Substitutions in a nanobody modelled against a streptococcal replication initiator protein

The target was the Replication initiator A N-terminal domain-containing protein from Streptococcus.

Target sequence, possibly one domain of the protein: MTYIFEDNCYYIPKILFQDAYYQDLSIDAIVVYTILKDKQKEVTSKGWIDSEGNIYLAYRLSEMQKMFGVGKKKMINILRMLEEHNLIEREREGVFYGYSLPYRMYINEI

Starting nanobody, numbered sequentially rather than by an antibody scheme: QVQLQESGGGLVQPGGSLRLSCAASGFTVSDFVMGWFRQAPGKEREFVAASNWRRGSTNYADSVKGRFTISTDNAKNTVYLQMNSLNSGDTAVYYCAARIGLYSTDFEEKRAQYWGQGTQVTVSS

A model of the two together, with the target as the first chain:
């Protein structure tokens, strides 16, 4: 009889370990990616849905530092690694004359 | 095995047209941002066009806007580059490339996950 998966788990895509494209991702980056994928479930409470109906995350850097228990420099480096490997996409929501809006962070499925 | 195989390159006169094809295997083109890059002899490879089928959006280098059109045929898992009004500045090896990520159509060369081998396009009289 096949195993039934529990909803109280994070799922790490095997391709992150099998495809040479991802070979230089750190374990920290893989864990952060996995947890951010799960955070998309919080959309309704935060209203982080763009005009096309896509879910995004808009955590401040300090919130992510607390969430993952890491310093600012390490958090920035992890996010850069994820973006460089196409696991996340970040874009500003818009420009408000001399004031940039927060980044929208989209989590790509693989 | 992911593979991208370009075809359709060749010799064409100035003002002429050519259609490049990029057949993909090992992944579905509609799940990727597909793009074309080109490299002229002695120059760095440059972006030409990108397509994000799921968003219905495309992006083009300024030098090819209005002349080149990227499109997809999902049934054949193939991406095309229709090249019109060709001039000598379009002479290059053209490469097909792919990356995941469907929230943007921007395609920086360093973000490419998979590359084709290239097909030569030569514009001469």
């Amino acid at each position: 009889m096949t195993y039934i998966f529990e909803d109280n788990c994070y799922y790490i895509p095997k391709i992150l370990f099998q495809d040479a494209y991802y070979q230089d991702l750190s374990i920290d980056a893989i864990v952060v990616y996995t947890i951010l994928k799960d955070k998309q479930k919080e959309v309704t409470s935060k209203g982080w849905i763009d005009s096309e109906g896509n879910i995004y995350l808009a955590y401040r850097l300090s919130e992510m530092q607390k969430m993952f228990g890491v310093g600012k420099k390490k958090m920035i480096n992890i996010l850069r690694m994820l973006e460089e490997h196409n696991l996340i996409e970040r874009e500003r929501e818009g420009v408000f004359y001399g004031y940039s809006l927060p980044y929208r962070m989209y989590i790509n499925e693989i | 095995q992911v593979q991208l195989q370009e075809s359709g390159g060749g010799l064409v006169q100035p003002g002429g047209s050519l259609r490049l094809s990029c057949a993909a295997s090992g992944f579905t083109v509609s799940d990727f941002v597909m793009g074309w890059f080109r490299q002229a002899p002695g120059k760095e490879r440059e972006f030409v066009a990108a397509s994000n089928w799921r968003r219905g959006s495309t992006n083009y280098a300024d030098s090819v806007k209005g002349r080149f059109t990227i499109s997809t045929d999902n049934a054949k898992n193939t991406v095309y580059l229709q090249m019109n009004s060709l001039n000598s500045g379009d002479t290059a090896v053209y490469y097909c490339a792919a990356r995941i990520g469907l929230y943007s159509t921007d395609f920086e060369e360093k973000r490419a996950q998979y590359w084709g081998q290239g097909t030569q396009v030569t514009v001469s009289s």

All structures and effects on binding were computed, not measured.

Step 1 introduced Leu102Ile+Tyr103Lys into the binder's CDR3. Both original residues hydrogen-bonded through the backbone to target Glu89, and Tyr103 also packed against target Asn54, Glu89, Tyr106 and Asn108. The predicted effect was strongly favorable for binding, and the variant became the baseline. Lys103 formed salt bridges with target Asp50 and Glu52, while Ile102 took over the packing on Asn54 and added a backbone bond to Asn108. The Glu89 backbone bonds persisted. A positive charge probably suited this acidic patch, although neither substitution was tested alone.

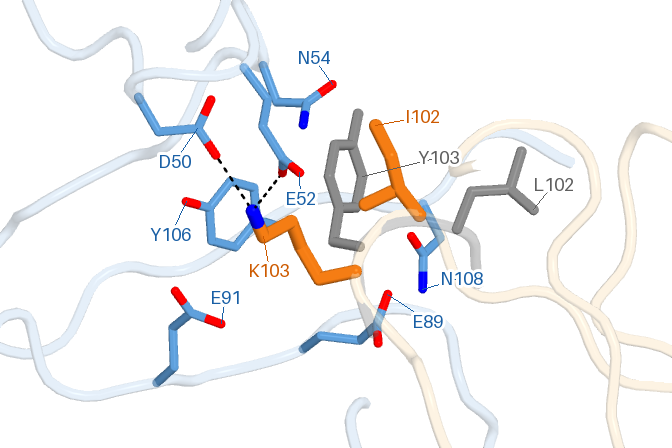
Tyr103Lys and Leu102Ile near target Asp50, Glu52, Glu89 and Tyr106, with old side chains gray, new ones orange and target residues blue. Each close-up shows one of several predicted models, with close polar atoms joined by dashes; a bond that most other predictions lack is treated as absent in the text.

Step 2 tested Ile100Leu+Ser104Gly+Arg111Thr+Gln113Leu. Ile100 lay against target Asn86 and Asn108, and hydrogen bonds linked Ser104 to target Glu89, Arg111 to Glu83 and Asn86, and Gln113 to Tyr22 and Asn86. The modelled complex seemed far more loosely bound, and the baseline stood. The binder could not be placed reliably, perhaps because several hydrogen-bonding side chains were removed together.

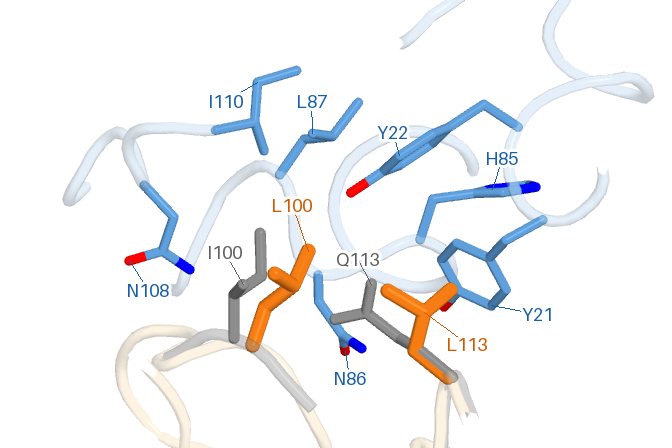
Ile100Leu and Gln113Leu overlaid on the baseline pose, near target Tyr21, Tyr22, Asn86 and Asn108.

Step 3 combined Arg55Lys+Ile100Thr+Ile102Gln. Arg55, in CDR2, formed a salt bridge with target Glu52, Ile100 packed on Asn86 and Asn108, and Ile102 on Asn54 and Tyr106. With these in place, the binder was expected to bind worse, so they were dropped. Lys55 kept the salt bridge, and Thr100 and Gln102 bonded to the target backbone at Asn86 and Ile107, respectively. Both positions lost their packing, however, and Ser104 lost a bond to Glu89. The new polar contacts apparently did not compensate.

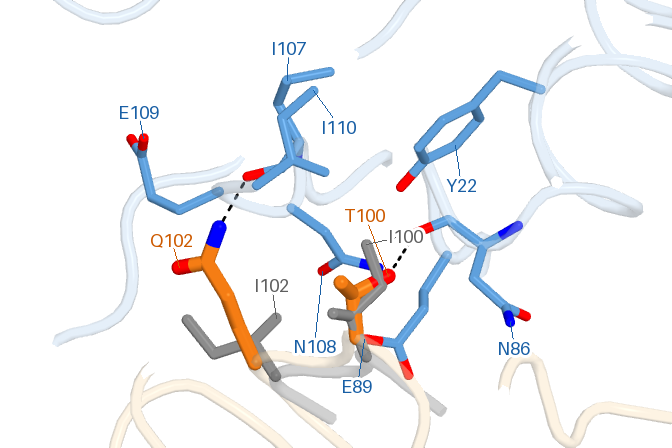
Ile102Gln and Ile100Thr near target Asn86, Glu89, Ile107 and Asn108.

Step 4 applied Ile100Leu+Thr105Val+Arg111Lys. Ile100 rested on target Asn86 and Asn108, Thr105 had no persistent contact, and Arg111 packed on target Glu83 and bonded to Glu83 and Asn86. The computed effect was favorable, and this became the baseline. Leu100 extended its packing to target Ile110, Lys111 exchanged the Glu83 packing for another hydrogen bond to Asn86, and Val105 stayed clear of the target. Either new contact may have helped, and leucine at 100 was evidently not enough to explain step 2.

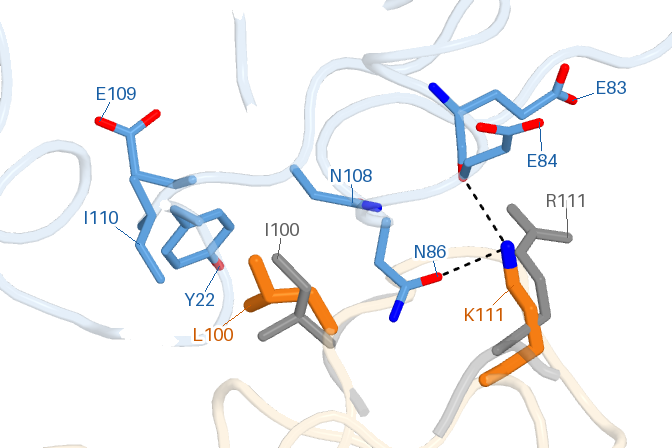
Ile100Leu and Arg111Lys near target Glu83, Asn86, Asn108 and Ile110.

Step 5 examined Leu100Phe+Ala112Tyr+Gln113Leu. Leu100 packed against target Asn86, Asn108 and Ile110, Ala112 grazed target Tyr21, and Gln113 lay on Tyr21 and bonded to Tyr22 and Asn86. The complex seemed much looser in the prediction, and the baseline was kept. No dependable pose emerged. The aromatic rings may have crowded the interface, and leucine at 113 could not supply glutamine's side-chain hydrogen bonds.

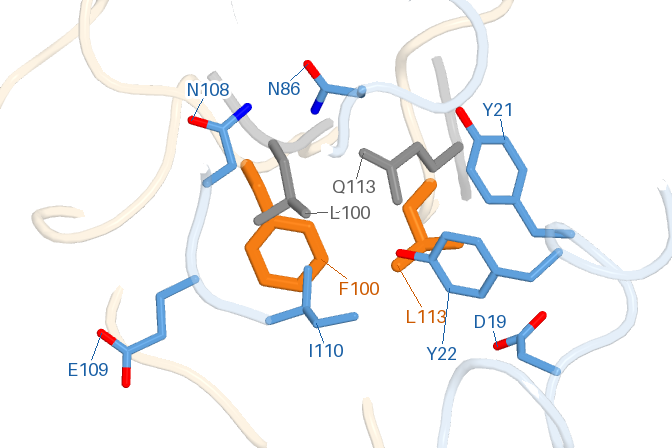
Leu100Phe and Gln113Leu near target Tyr21, Tyr22, Asn86 and Ile110.

Step 6 made Arg55Leu+Leu100Tyr+Tyr114Gly. Arg55 paired with target Glu52, Leu100 covered Asn86, Asn108 and Ile110, and Tyr114 packed on and hydrogen-bonded to Asp19. The variant was predicted to bind far worse and was discarded. Its position on the target was uncertain, plausibly because it gave up side-chain partners for two acidic residues while adding bulk at 100.

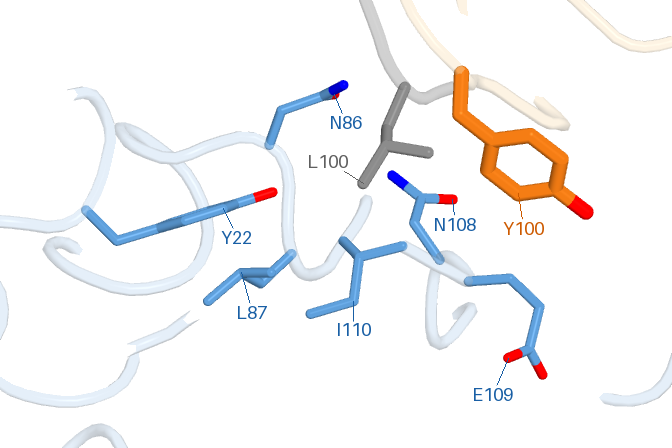
Leu100Tyr near target Asn86, Asn108 and Ile110.

Step 7 introduced Phe32Leu+Gly101Thr+Ser104Ala+Ala112Gly. Phe32, in CDR1, brushed target Ile110, Gly101 brushed Glu89 and Asn108, and Ala112 brushed Tyr21, while Ser104 bonded to Glu89. The predicted effect was strongly unfavorable, leaving the baseline unchanged. No binding mode was resolved. These mostly marginal contacts explained little, but removing one glycine and adding another may have altered the shape of CDR3.

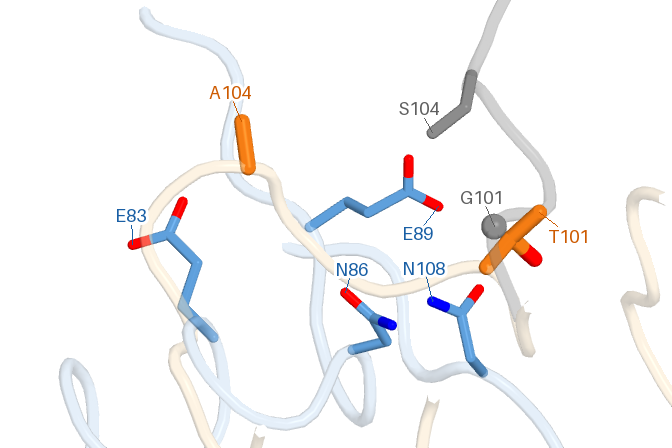
Ser104Ala and Gly101Thr overlaid on the baseline pose, near target Asn86, Glu89 and Asn108.

Step 8 paired Gly101Asp+Tyr114Asn. Gly101 lay at the edge of target Glu89 and Asn108, and Tyr114 engaged target Asp19. The modelled complex seemed far less tightly bound, and the pair was rejected. The binder had no well-defined placement. Aspartate near Glu89 could have been repelled, and asparagine may have been too short to reach Asp19.

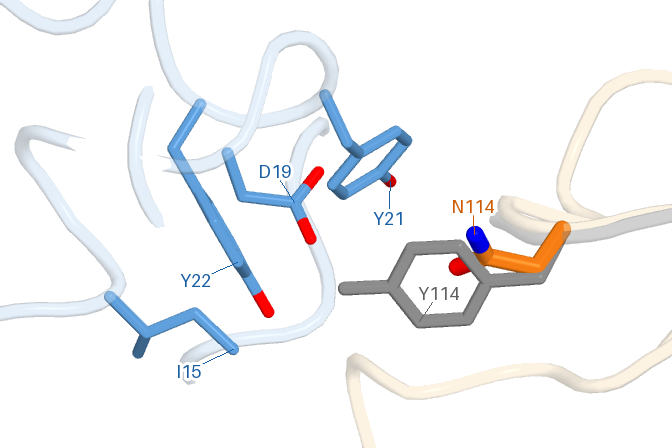
Tyr114Asn overlaid on the baseline pose, near target Asp19, Tyr21 and Tyr22.

Step 9 tested Leu100Lys+Gln113His. Leu100 packed on target Asn86, Asn108 and Ile110, and Gln113 spanned Tyr21, Tyr22 and Asn86. The binder was expected to bind worse with these in place, and the baseline remained. Lys100 only skimmed the target, while His113 gained a bond to target Asp19 but lost those to Tyr22 and Asn86. Neighboring contacts rearranged, with Lys111 gaining a backbone bond to target Tyr21 and losing its bond to Glu83. A looser fit of these two positions around Asn86 was a likely cause.

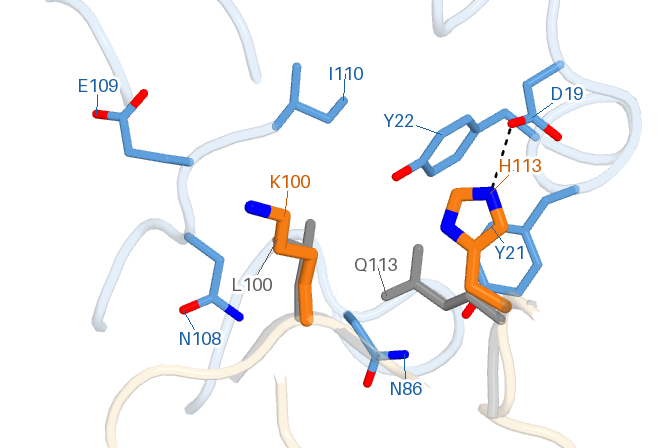
Gln113His and Leu100Lys near target Asp19, Tyr21, Tyr22 and Asn86.

Step 10 combined Asp31Asn+Phe32Tyr+Ile102Thr+Ser104Val. Asp31 made no lasting contact, Phe32 grazed target Ile110, Ile102 packed on target Asn54 and Tyr106, and Ser104 bonded to Glu89. The computed effect was favorable, and all four entered the baseline. Thr102 preserved the packing and backbone bonds and added a hydrogen bond to target Asn108. Val104 kept only the backbone bond to Glu89, Tyr32 still grazed Ile110, and Asn31 lightly touched Glu109 and Ile110. Threonine's branched shape and hydroxyl may have helped, as may removing a negative charge near Glu109.

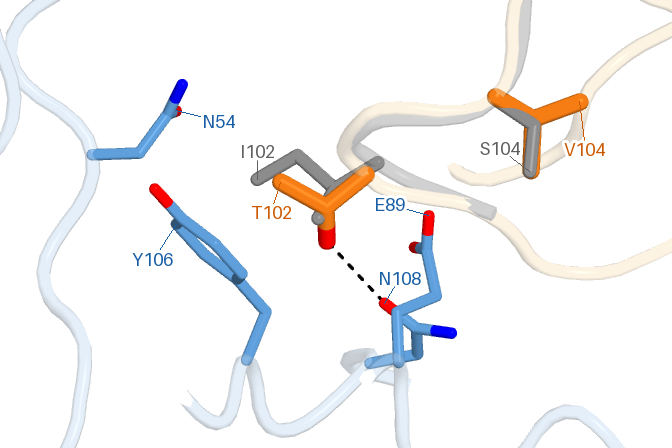
Ile102Thr and Ser104Val near target Asn54, Glu89, Tyr106 and Asn108.

Step 11 applied Arg99Thr+Lys103Leu+Tyr114Lys. Arg99 bonded to target Asn86, Lys103 formed salt bridges with Asp50 and Glu52, and Tyr114 bonded to Asp19. The predicted complex seemed much more loosely bound, so the baseline held. No trustworthy pose was obtained. Leucine could not pair with the acidic patch, and a lysine introduced near Asp19 apparently did not offset the losses.

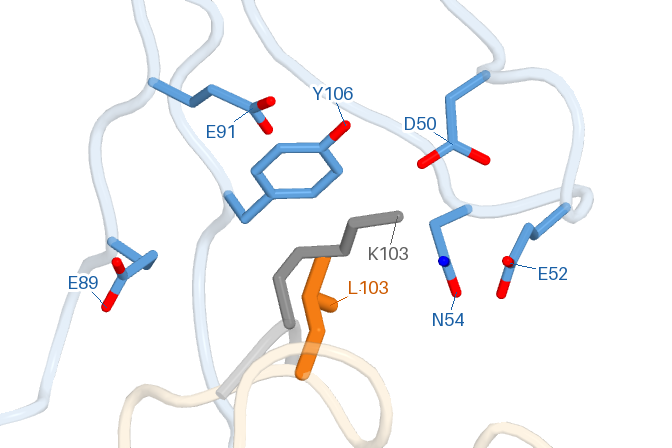
Lys103Leu near target Asp50, Glu52, Glu89 and Tyr106.

Step 12 examined Tyr32Phe+Arg55Tyr+Lys103Ser. Tyr32 brushed target Ile110, Arg55 paired with target Glu52, and Lys103 with Asp50 and Glu52. The binder was predicted to bind far worse, and the set was dropped. Tyr55 bonded to target Asn54, but Phe32 lost contact, Ser103 merely grazed Glu89, and Thr102 no longer packed on Asn54 or Tyr106. The loss of the salt bridges to Asp50 and Glu52 was the likeliest reason.

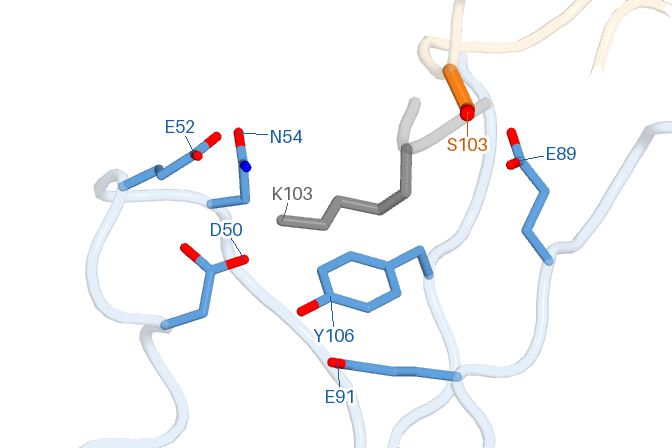
Lys103Ser near target Asp50, Glu52, Asn54 and Glu89.

Step 13 made Asn31Glu+Tyr32Asn+Leu100Val+Gly101Tyr. Asn31 and Tyr32 skirted target Ile110, Leu100 packed on Asn86 and Ile110, and Gly101 skirted Glu89 and Asn108. The modelled effect was unfavorable, and the baseline stood. Val100 kept the packing, but Glu31 and Asn32 made no stable contact and Tyr101 only brushed the target. The pose shifted, with binder Arg99 leaving target Asn86 for a salt bridge with Glu89 and Thr102 losing its backbone bond to Glu89. The bulk at 101 may have displaced the loop.

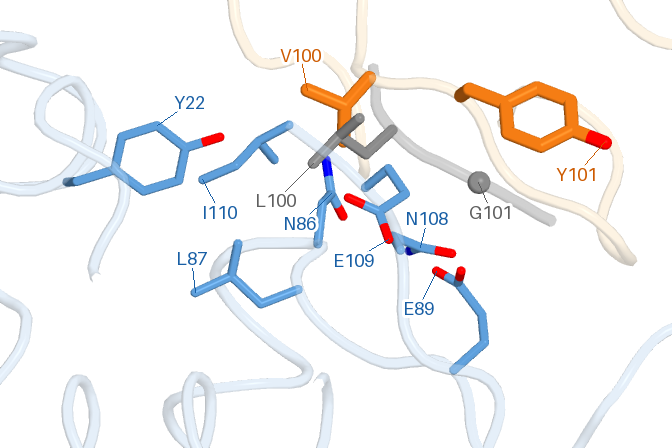
Leu100Val and Gly101Tyr near target Asn86, Glu89, Asn108 and Ile110.

Step 14 paired Gly26Ser+Val104Met. Gly26, in CDR1, had no regular contact, and Val104 made a backbone bond to target Glu89. The computed complex seemed more loosely bound, and neither substitution was kept. Ser26 stayed off the target and Met104 retained the bond. Binder Arg99 lost its hydrogen bond to target Asn86, but the contacts at the substituted positions did not explain the result.

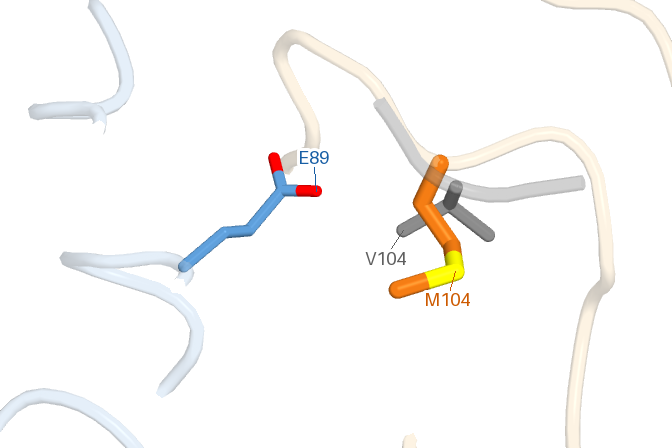
Val104Met beside target Glu89.

Step 15 restored earlier residues with Leu100Ile+Thr102Ile+Val104Ser. Leu100 packed on target Asn86 and Ile110, Thr102 contacted Asn54, Glu89, Tyr106 and Asn108, and Val104 bonded to Glu89. The binder was expected to bind far worse, and the baseline remained. Ile100 packed more widely, adding target Leu87 and Asn108, but Ile102 lacked threonine's extra bond, Ser104 only grazed Glu89, and Lys111 lost a bond to Asn86. Hydrogen bonds may have mattered more than added packing, although all three residues had been tolerated in an earlier background.

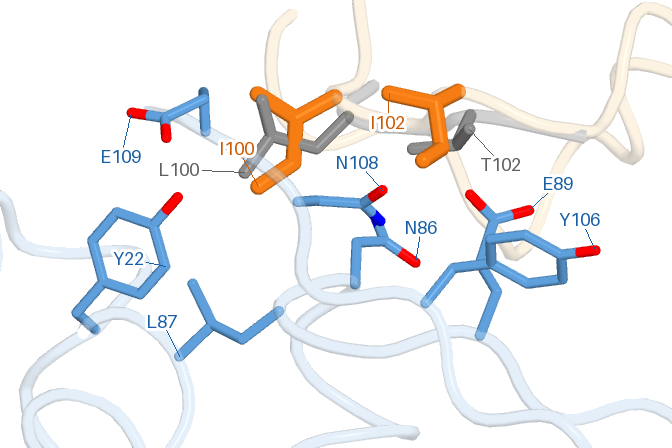
Leu100Ile and Thr102Ile near target Asn86, Leu87, Tyr106 and Asn108.

Step 16 tested Leu100Ile+Lys103Ser. Leu100 lay against target Asn86 and Ile110, and Lys103 bridged to Asp50 and Glu52. The predicted effect was strongly unfavorable, and the pair was discarded. No reliable pose was found. Loss of the charge at 103 fitted steps 11 and 12, although a cost from Ile100 could not be excluded.

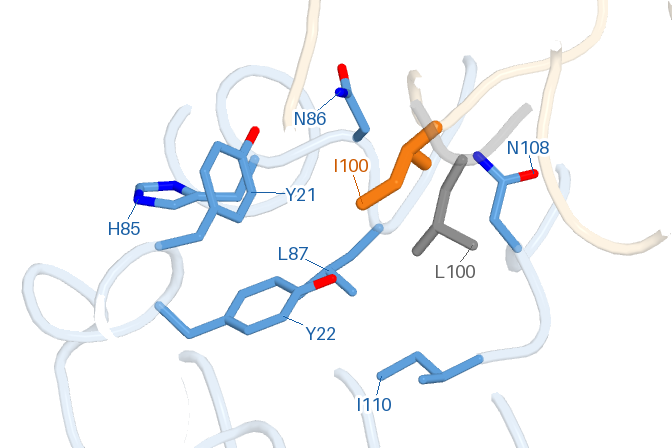
Leu100Ile overlaid on the baseline pose, near target Asn86, Leu87 and Ile110.

Step 17 introduced Tyr32Val+Ala112Ser+Tyr114Asn. Tyr32 and Ala112 lightly touched target Ile110 and Tyr21, respectively, and Tyr114 packed on and bonded to target Asp19. The modelled complex seemed far looser, and the baseline was retained. The binder's placement was unresolved. Replacing Tyr114 affected the only firm contact among the three and was a plausible cause, as in step 8.

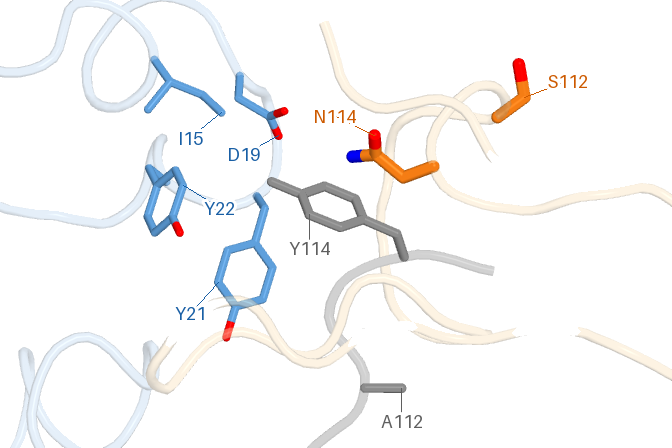
Tyr114Asn and Ala112Ser overlaid on the baseline pose, near target Asp19, Tyr21 and Tyr22.

Step 18 combined Tyr32Val+Gly101Asn. Tyr32 grazed target Ile110, and Gly101 grazed target Glu89 and Asn108. The binder was predicted to bind far worse, and the baseline stood. No pose could be assigned with confidence. Such slight contacts did not account for this, but glycine at 101 or an aromatic ring at 32 may have supported the loop conformation.

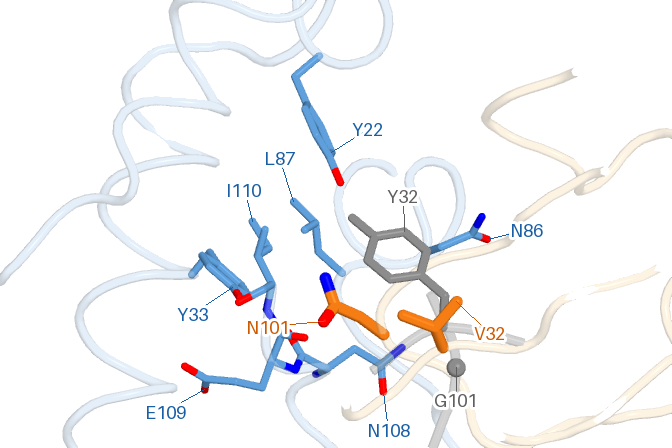
Gly101Asn and Tyr32Val overlaid on the baseline pose, near target Asn86, Asn108 and Ile110.

The best design overall was the baseline from step 10, which had a confidently modelled interface and was predicted to bind far better than the start. It carried Asp31Asn+Phe32Tyr+Ile100Leu+Leu102Thr+Tyr103Lys+Ser104Val+Thr105Val+Arg111Lys.

Final sequence: QVQLQESGGGLVQPGGSLRLSCAASGFTVSNYVMGWFRQAPGKEREFVAASNWRRGSTNYADSVKGRFTISTDNAKNTVYLQMNSLNSGDTAVYYCAARLGTKVVDFEEKKAQYWGQGTQVTVSS

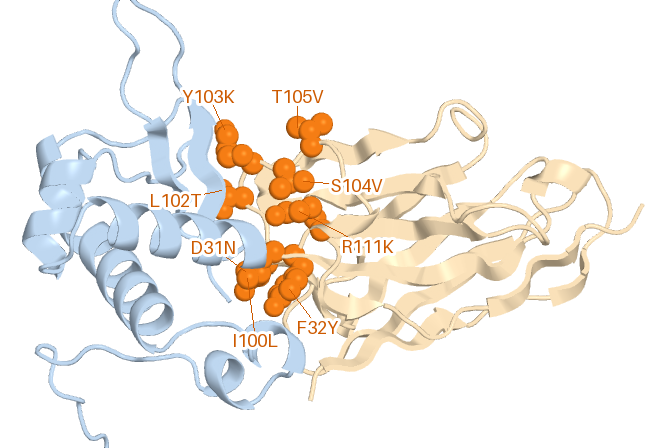
The whole final complex, with the target pale blue, the binder pale orange and side chains that differ from the start as orange spheres.

For this target, the predictions favored an interface carried mainly by CDR3, with positive charges at binder Lys103 and Arg55 facing the acidic target residues Asp50 and Glu52. Binder residues 102 to 104 made backbone bonds to target Glu89, with a compact, branched threonine at 102 also engaging Asn54, Tyr106 and Asn108, and valine at 104. A medium aliphatic side chain, leucine, suited position 100 against target Asn86 and Ile110. Hydrogen-bonding side chains at binder Arg99, Lys111 and Gln113 surrounded target Asn86, with Gln113 also reaching Tyr21 and Tyr22, and binder Tyr114 held target Asp19.

Because substitutions always came in groups, the preferences at single positions remained inferences. The predictions disfavored removing the positive charge at binder position 55 or 103, placing aromatic or polar side chains at 100, losing the aromatic ring at 32, and replacing Gly101, Gln113 or Tyr114.